The target was azurin: MKGLFRYLFVGVLLGATGVSAASPKCQLTIHSDDQIYWDVSDIKVSNACKNFTVTLIHDGQLSKDVMGHNWVLAKTEDSEPLLRALITEKSNDYLSDDPRIIAHTKLLGGGQVSMVTFEVSKLQLGQAYSFFCSYPEHVGLMHGTLELIED

The starting design was a 94-residue minibinder: MELLKLSLVGSILQMQLVIIAKYAQEIKEKGSLNGEEIEKLEKVFDIVKEISIKLFEEVVSKTSLSEEEKKEVVEEFKEFLDKLSDEILERFSQ

Here is the predicted structure of the unmutated complex.
């Protein structure tokens, strides 16, 4: 059963002929799950990139109402006060128009995917950035650092 | 700092319910539980929730949060635990 589904998935990927344009170093895929976990804790963004793309995948089965995950980027110094504001935004998936948000994905439940692309010009060399999940209580296990680097 | 610490404790306590449910399904081999097994799991969840709430309240009581904020974070934690346990039981009974 599972083998047939994997073959169909692989076949679809192999048929995608338009994949040759993107630079792997200007994009990143983050896998999250039902264990309040994601597989990336440190992101380095090259200043050779004009844009940087984050793809967040929720590999779990639970809904966003009980196991929601998003990815929110901010300056490290803004992260705690920003998170305090965002956790009150339940009716807006724990997101807002707060200018301290540099970039964010949607809030995902299991089986969902969200992409965000931001201009690398929003980042400064030597500035500390943090990313986190803004779903209440998830930041304890779902956070990390981002920095702009020179190639 | 205090928010990150509370979030870490809260996440660990919530994750216990997910781990227990996954382990119960692995023992069953089919990925779903029958009615008797769901009732037993529900009783285990009640005990784990009661203990988790007491532990979370203790951690919150030691913070510099206002009394209003302490009450709010504890109530939100209880709500998240209840929603999580209900959804786990519902999904795993299928």
């Amino acid at each position: 059963m599972k083998g047939l589904f994997r073959y169909l998935f692989v076949g679809v990927l192999l048929g995608a002929t338009g994949v040759s344009a993107a630079s792997p170093k200007c994009q990143l895929t983050i896998h999250s799950d039902d264990q309040i976990y994601w597989d990336v804790s440190d992101i380095k963004v090259s200043n050779a990139c004009k844009n940087f793309t984050v793809t967040l995948i929720h590999d779990g089965q639970l809904s966003k109402d009980v196991m929601g995950h998003n990815w929110v980027l901010a300056k490290t110094e803004d992260s705690e006060p920003l998170l305090r504001a965002l956790i009150t935004e339940k009716s807006n998936d724990y997101l807002s128009d707060d200018p301290r948000i540099i970039a964010h994905t949607k809030l995902l439940g299991g089986g969902q995917v969200s992409m965000v692309t931001f201009e690398v010009s929003k980042l400064q060399l030597g500035q500390a950035y943090s990313f986190f999940c803004s779903y209440p209580e998830h930041v304890g296990l779902m956070h990390g650092t981002l920095e702009l680097i020179e190639d | 700092m205090e928010l990150l610490k509370l979030s870490l404790v809260g996440s660990i306590l919530q994750m216990q319910l997910v781990i227990i449910a996954k382990y119960a399904q692995e023992i069953k081999e089919k990925g779903s539980l029958n009615g008797e097994e769901i009732e037993k799991l529900e009783k285990v969840f009640d005990i784990v929730k009661e203990i988790s709430i007491k532990l979370f309240e203790e951690v919150v009581s030691k913070t510099s949060l206002s009394e209003e904020e302490k009450k709010e974070v504890v109530e939100e934690f209880k709500e998240f635990l209840d929603k999580l346990s209900d959804e786990i039981l519902e999904r795993f009974s299928q």

All structures and binding outcomes described here were computed, not measured.

The first mutant changed the binder's S to N at position 7, and predicted affinity went down. In the starting design, S7 lay in helix 1 against the target's E137 and V139. The mutant could not be placed on the target with confidence, so its contacts were unknown, but the larger amide may have fitted poorly where a small side chain had sat. The starting design remained the running best.

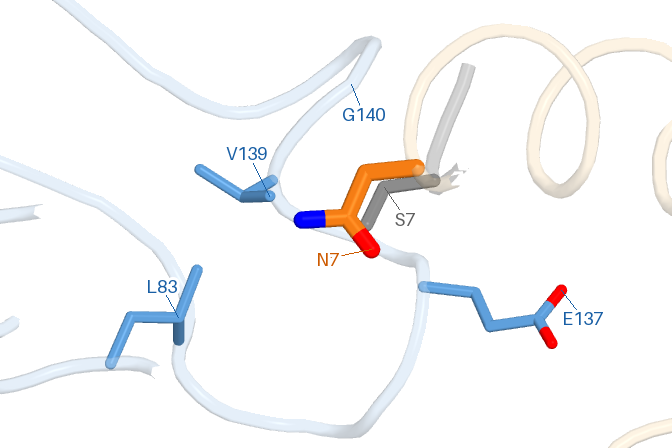
S to N at position 7, overlaid on the earlier pose, with the old side chain in gray, the new one in orange and target residues L83, E137, V139 and G140 in blue. Each close-up shows one of several predicted models, with close polar atoms joined by dashes; only those that persist from model to model count as bonds in the text.

After L to D at position 65 and K to L at position 83, predicted binding was weaker. The binder's L65, in a loop, had grazed the target's R84, while K83, in helix 3, had been near the like-charged target K90. Both mutations looked electrostatically reasonable, yet no reliable complex emerged, and the earlier contacts did not explain the loss.

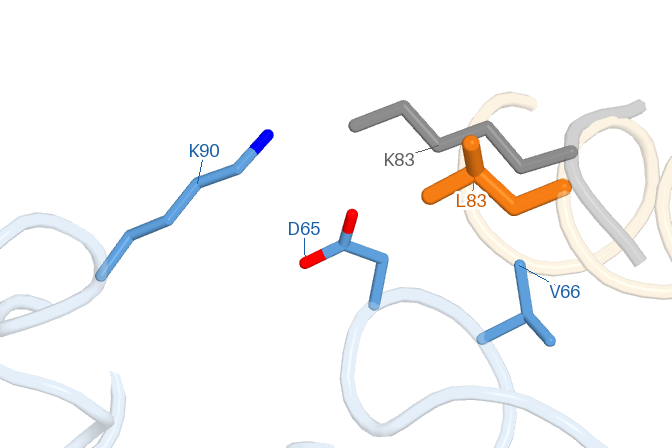
K to L at position 83, overlaid on the earlier pose, with target D65, V66 and K90.

Combining K to V at position 83 with E to S at position 87 compromised predicted affinity. The binder's E87, in helix 3, had rested against target L62, S63 and V66 and hydrogen-bonded to the side chain and backbone of S63. Serine was probably too short to do the same, although the mutant's placement was uncertain and neither mutation was tested alone.

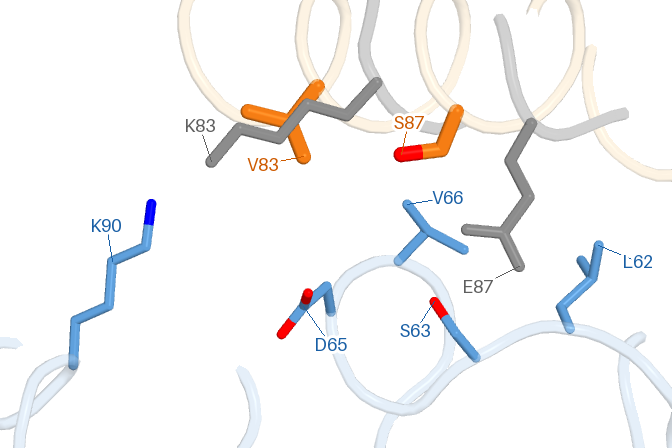
E to S at position 87 and K to V at position 83, with target L62, S63, D65, V66 and K90.

The computed verdict on F to G at position 77 with L to F at position 84 was reduced binding. In helix 3, F77 had brushed the target's E137 and L84 had packed against its V66. No dependable pose was obtained. Glycine may have destabilized the helix, or the new ring may have been too bulky beside V66.

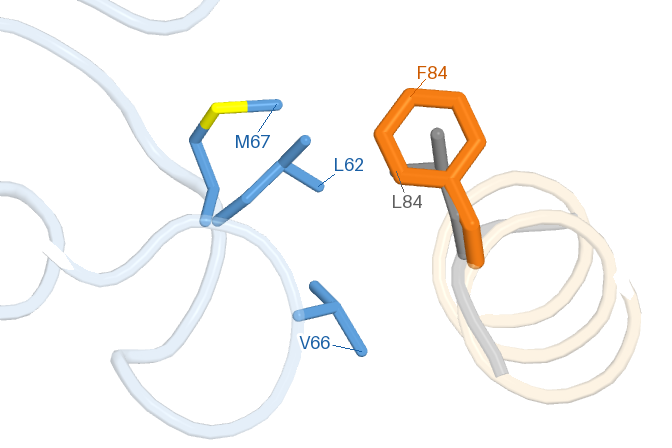
L to F at position 84, overlaid on the earlier pose, with target L62, V66 and M67.

With V to I at position 18, the binder was predicted to bind about as well as before. This helix 1 side chain kept its contact with target D34 and now also reached Q35, I36 and M67, while the binder's F56 lost contact with target E137. The broader local packing brought no evident net benefit, and the mutation was not kept.

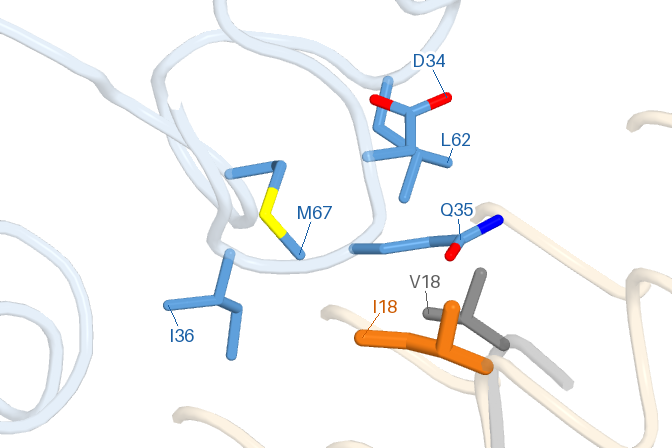
V to I at position 18, with target D34, Q35, I36, L62 and M67.

Under Q to K at position 14 and I to V at position 20, both in helix 1, predicted affinity rose sharply. Q14 had only skimmed target I36 and E137, whereas K14 lay against E137, formed a salt bridge with it and hydrogen-bonded to the backbone of target P136. The binder's K22 also gained a salt bridge to target D34. Position 20 had no persistent target contact with either side chain, so charge pairing by lysine was the likelier cause, though it was not isolated. This mutant became the running best.

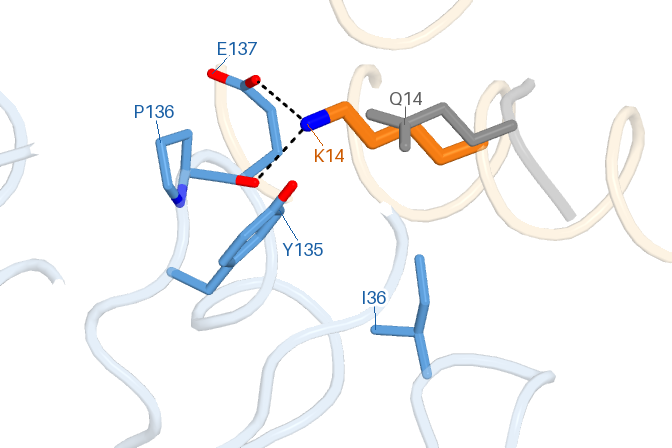
Q to K at position 14, with target I36, Y135, P136 and E137.

Modelled binding after K to Y at position 14 and L to T at position 84 was much weaker. Tyrosine contacted target I36 and M67 and hydrogen-bonded to the backbone of D34, but the salt bridge to E137 was gone. The smaller threonine only grazed target L62 and V66. Lost charge pairing and looser hydrophobic packing could both have contributed.

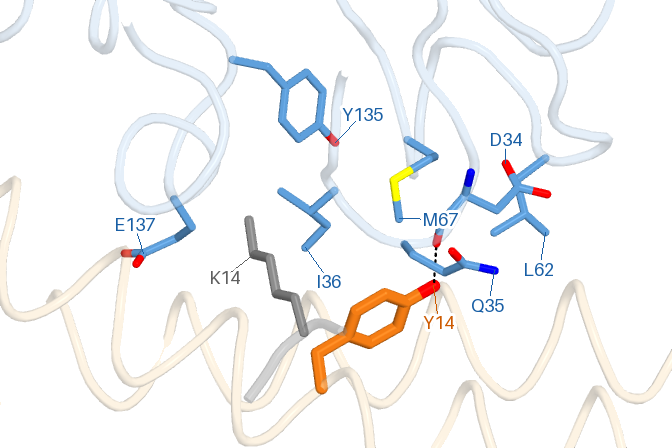
K to Y at position 14, with target residues including D34, I36, M67 and E137.

The L to Q mutation at position 65 lowered predicted affinity. This loop residue gave up its marginal contact with target R84, and elsewhere the salt bridge between binder K22 and target D34 disappeared amid changes in packing. Since the earlier mutant carrying aspartate here had also fared worse, leucine may have helped indirectly, by supporting the binder's own fold.

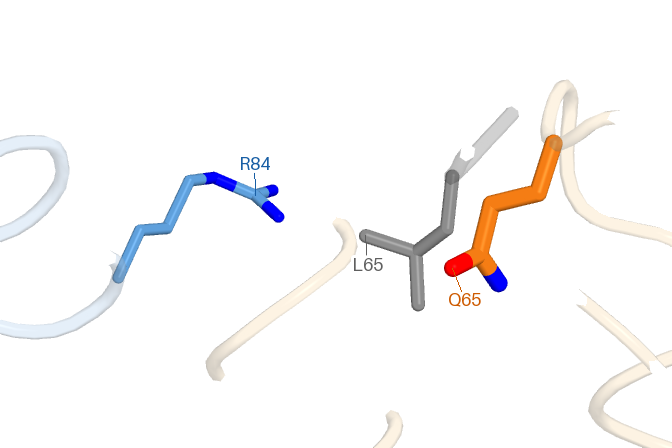
L to Q at position 65, with target R84.

For L to G at position 3 with I to F at position 12, the computed verdict was greatly reduced binding. Near the start of helix 1, L3 had lain against E80, L83 and R84 of a target helix, while I12 had made no lasting contact. The mutant had no trustworthy pose. Removing the leucine side chain plausibly cost an anchor, but a disruptive effect of phenylalanine could not be excluded.

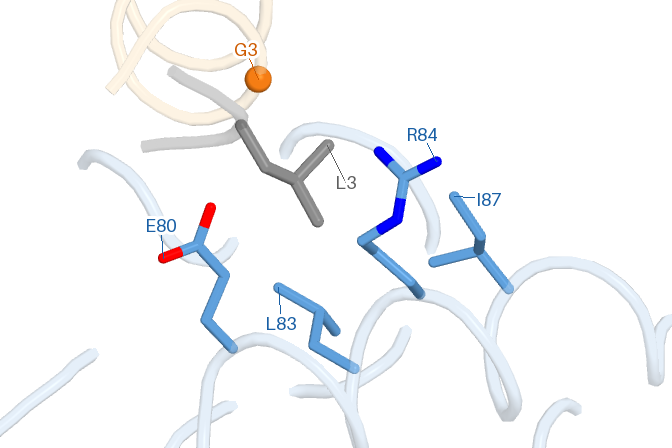
L to G at position 3, with target E80, L83, R84 and I87.

With F to R at position 80 in place, the binder was expected to bind better. The helix 3 phenylalanine had contacted target V66; arginine instead lay along target Y135 and P136 and formed a salt bridge with E137. The binder's F77 also settled against E137, although its K22 lost the bridge to target D34. A long, positive side chain apparently suited the surroundings of E137, and the mutation was carried into the running best.

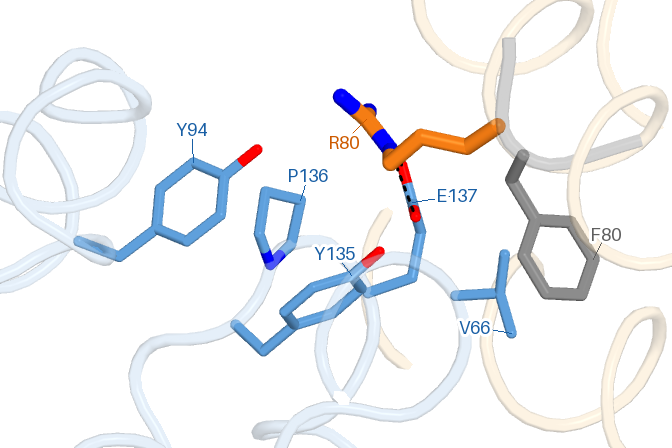
F to R at position 80, with target V66, Y94, Y135, P136 and E137.

Under L to S at position 8 and F to K at position 77, predicted affinity fell steeply. L8, in helix 1, had covered target G140 and L141, whereas serine scarcely reached G140. K77 formed a salt bridge with target E137, but the binder's K14 lost its own, along with its hydrogen bond to target P136. The lysines may have competed for the same carboxylate, an effect that could not be separated from the loss of hydrophobic packing.

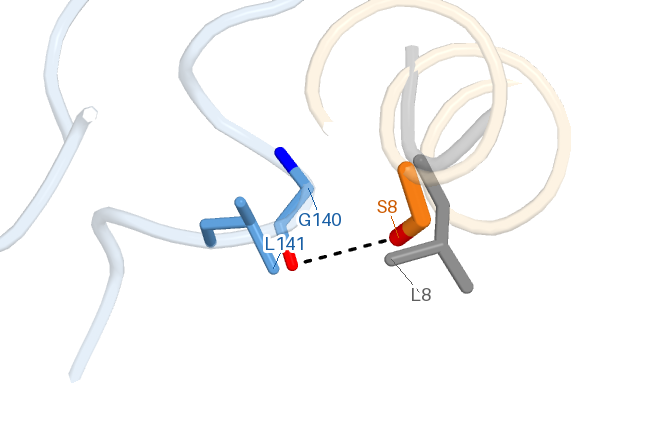
L to S at position 8, with target G140 and L141.

Predicted binding after E to I at position 26 was stronger. Neither side chain at this helix 1 position made sustained contact with the target, so direct contacts did not explain the gain. Elsewhere, binder S11 gained packing against target E137, binder I12 reached target L141, and binder K14 hydrogen-bonded to target H138, suggesting a subtle reseating of the helix. This mutant became the running best.

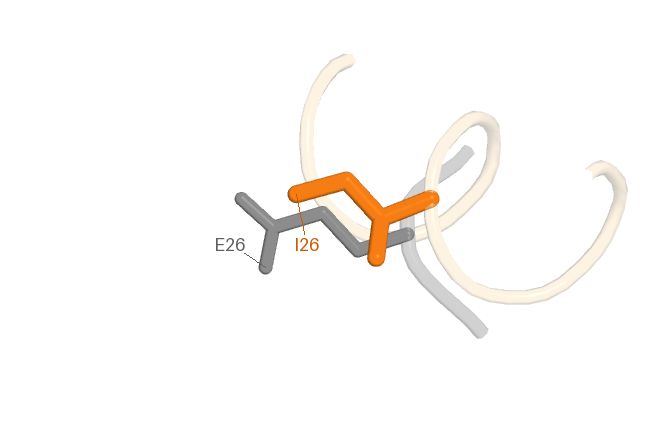
E to I at position 26, with no target residue near enough to be shown.

The G to K mutation at position 10 severely compromised predicted affinity. Glycine, in helix 1, had made only glancing contact with target E137. Lysine packed against that residue without forming a salt bridge, while binder S11 lost target I36 and E137, and binder I12 lost target L141. The added bulk probably disturbed the close fit of the helix.

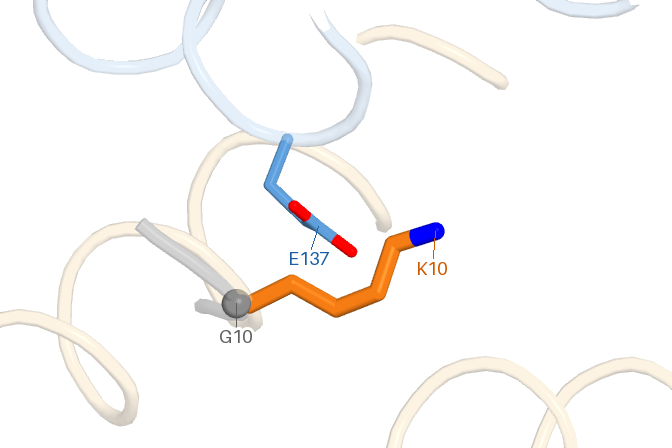
G to K at position 10, with target E137.

The computed verdict on K to N at position 14 with R to E at position 80 was much poorer binding. Both original side chains had formed salt bridges with target E137, and the mutant could not be positioned reliably. Neutralizing one positive charge and reversing the other presumably replaced attraction with repulsion, though the share of each was unknown.

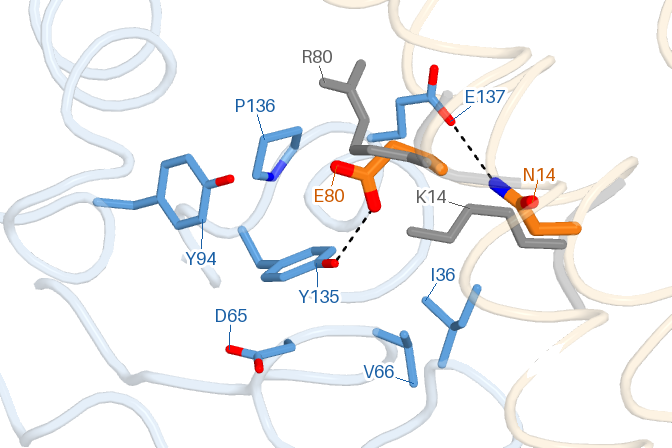
K to N at position 14 and R to E at position 80, with target residues including I36, Y135, P136 and E137.

With R to N at position 91, the binder was predicted to bind far worse. Near the end of helix 3, arginine had rested on target Q61 and hydrogen-bonded to its backbone. Asparagine merely brushed target L62, and the binder's I12 and M15 both lost contact with target L141. Although asparagine can donate hydrogen bonds, it seemed to lack the reach needed here.

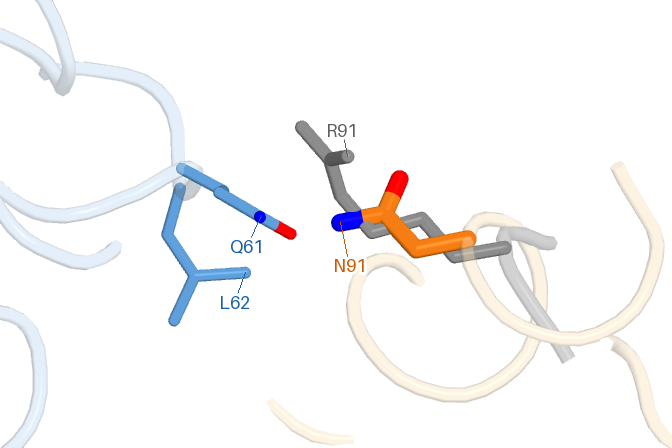
R to N at position 91, with target Q61 and L62.

Under F to M at position 77, predicted affinity held roughly steady. Methionine packed against target E137 as phenylalanine had, but the pose shifted: binder L3 and L4 lost packing, while L6 and S7 gained contacts with target V139 and G140, respectively. An aromatic ring thus appeared dispensable when another large nonpolar side chain took its place. The running best was unchanged.

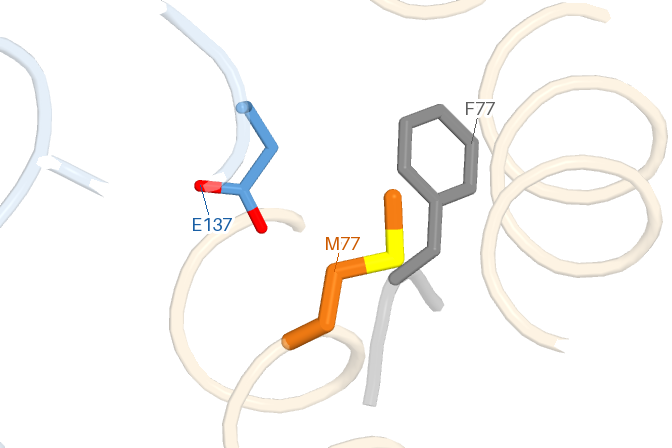
F to M at position 77, with target E137.

Modelled binding after S to I at position 11 was far weaker. Serine, in helix 1, had sat among target I36, E137 and L141, and isoleucine additionally touched H138 and G140. Despite some new packing elsewhere, binder L4, I12 and K14 lost their contacts with target V139, L141 and I36, respectively. The branched side chain may have acted as a wedge, gaining contacts at its neighbours' expense.

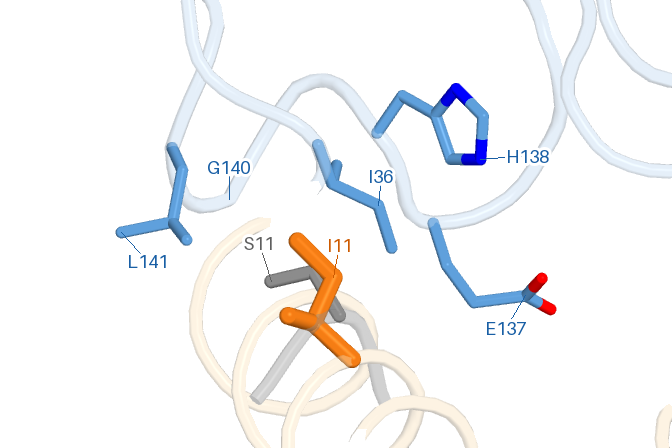
S to I at position 11, with target I36, E137, H138, G140 and L141.

The R to D mutation at position 80 greatly diminished predicted affinity. Packing against target P136 and the salt bridge to E137 gave way to a carboxylate close to that same glutamate. The binder's K14 also lost its packing against E137 and its hydrogen bond to target H138. Arginine had outperformed phenylalanine, and both mutants with an acid here had fared badly, which supported a preference for positive charge.

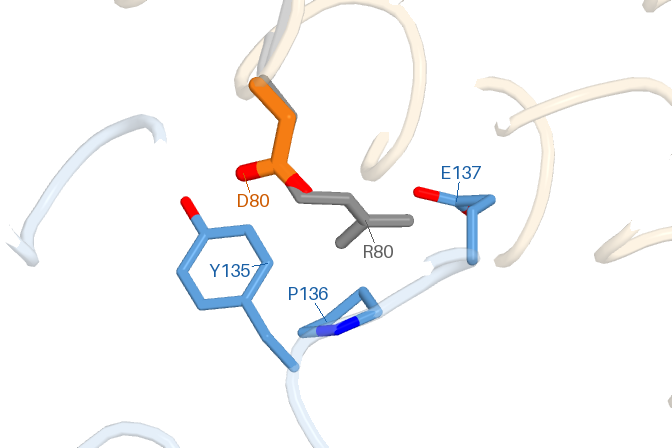
R to D at position 80, with target Y135, P136 and E137.

The best design overall carried Q to K at position 14, I to V at position 20, E to I at position 26 and F to R at position 80. It was predicted to bind far better than the starting design, and its interface was modelled with confidence.

Its sequence was: MELLKLSLVGSILKMQLVIVAKYAQIIKEKGSLNGEEIEKLEKVFDIVKEISIKLFEEVVSKTSLSEEEKKEVVEEFKERLDKLSDEILERFSQ

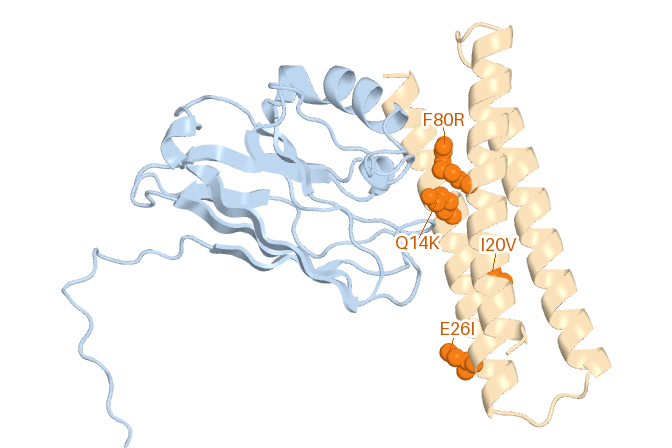
The whole final complex, with the target in pale blue, the binder in pale orange and side chains differing from the start as orange spheres.

Taken together, the predictions favored long, positive side chains at binder positions 14 and 80, converging on azurin's E137 from helices 1 and 3. Along helix 1, they favored small residues at positions 7, 10 and 11, close to the target stretch from E137 to L141. Leucine appeared useful at position 3, against target L83 and R84, and at position 8, against target G140, although each was changed only alongside another mutation. On helix 3, the predictions favored arginine at position 91, reaching target Q61, and accepted phenylalanine or methionine at position 77. Paired mutations also suggested keeping L84 against target V66 and E87 hydrogen-bonded to target S63. Away from the main contacts, nonpolar residues were preferred at positions 26 and 65, for reasons that remained unclear.

The changes to avoid, by these predictions, were an acid at position 80, added bulk at positions 7, 10 or 11, a shorter side chain at position 91 and, probably, loss of the charge at position 14. Positive charge near the target's E137 was not sufficient in itself, as the mutants with lysine at position 10 or 77 showed; it appeared to help only where it could reach the carboxylate without displacing the interactions that held helix 1 in place.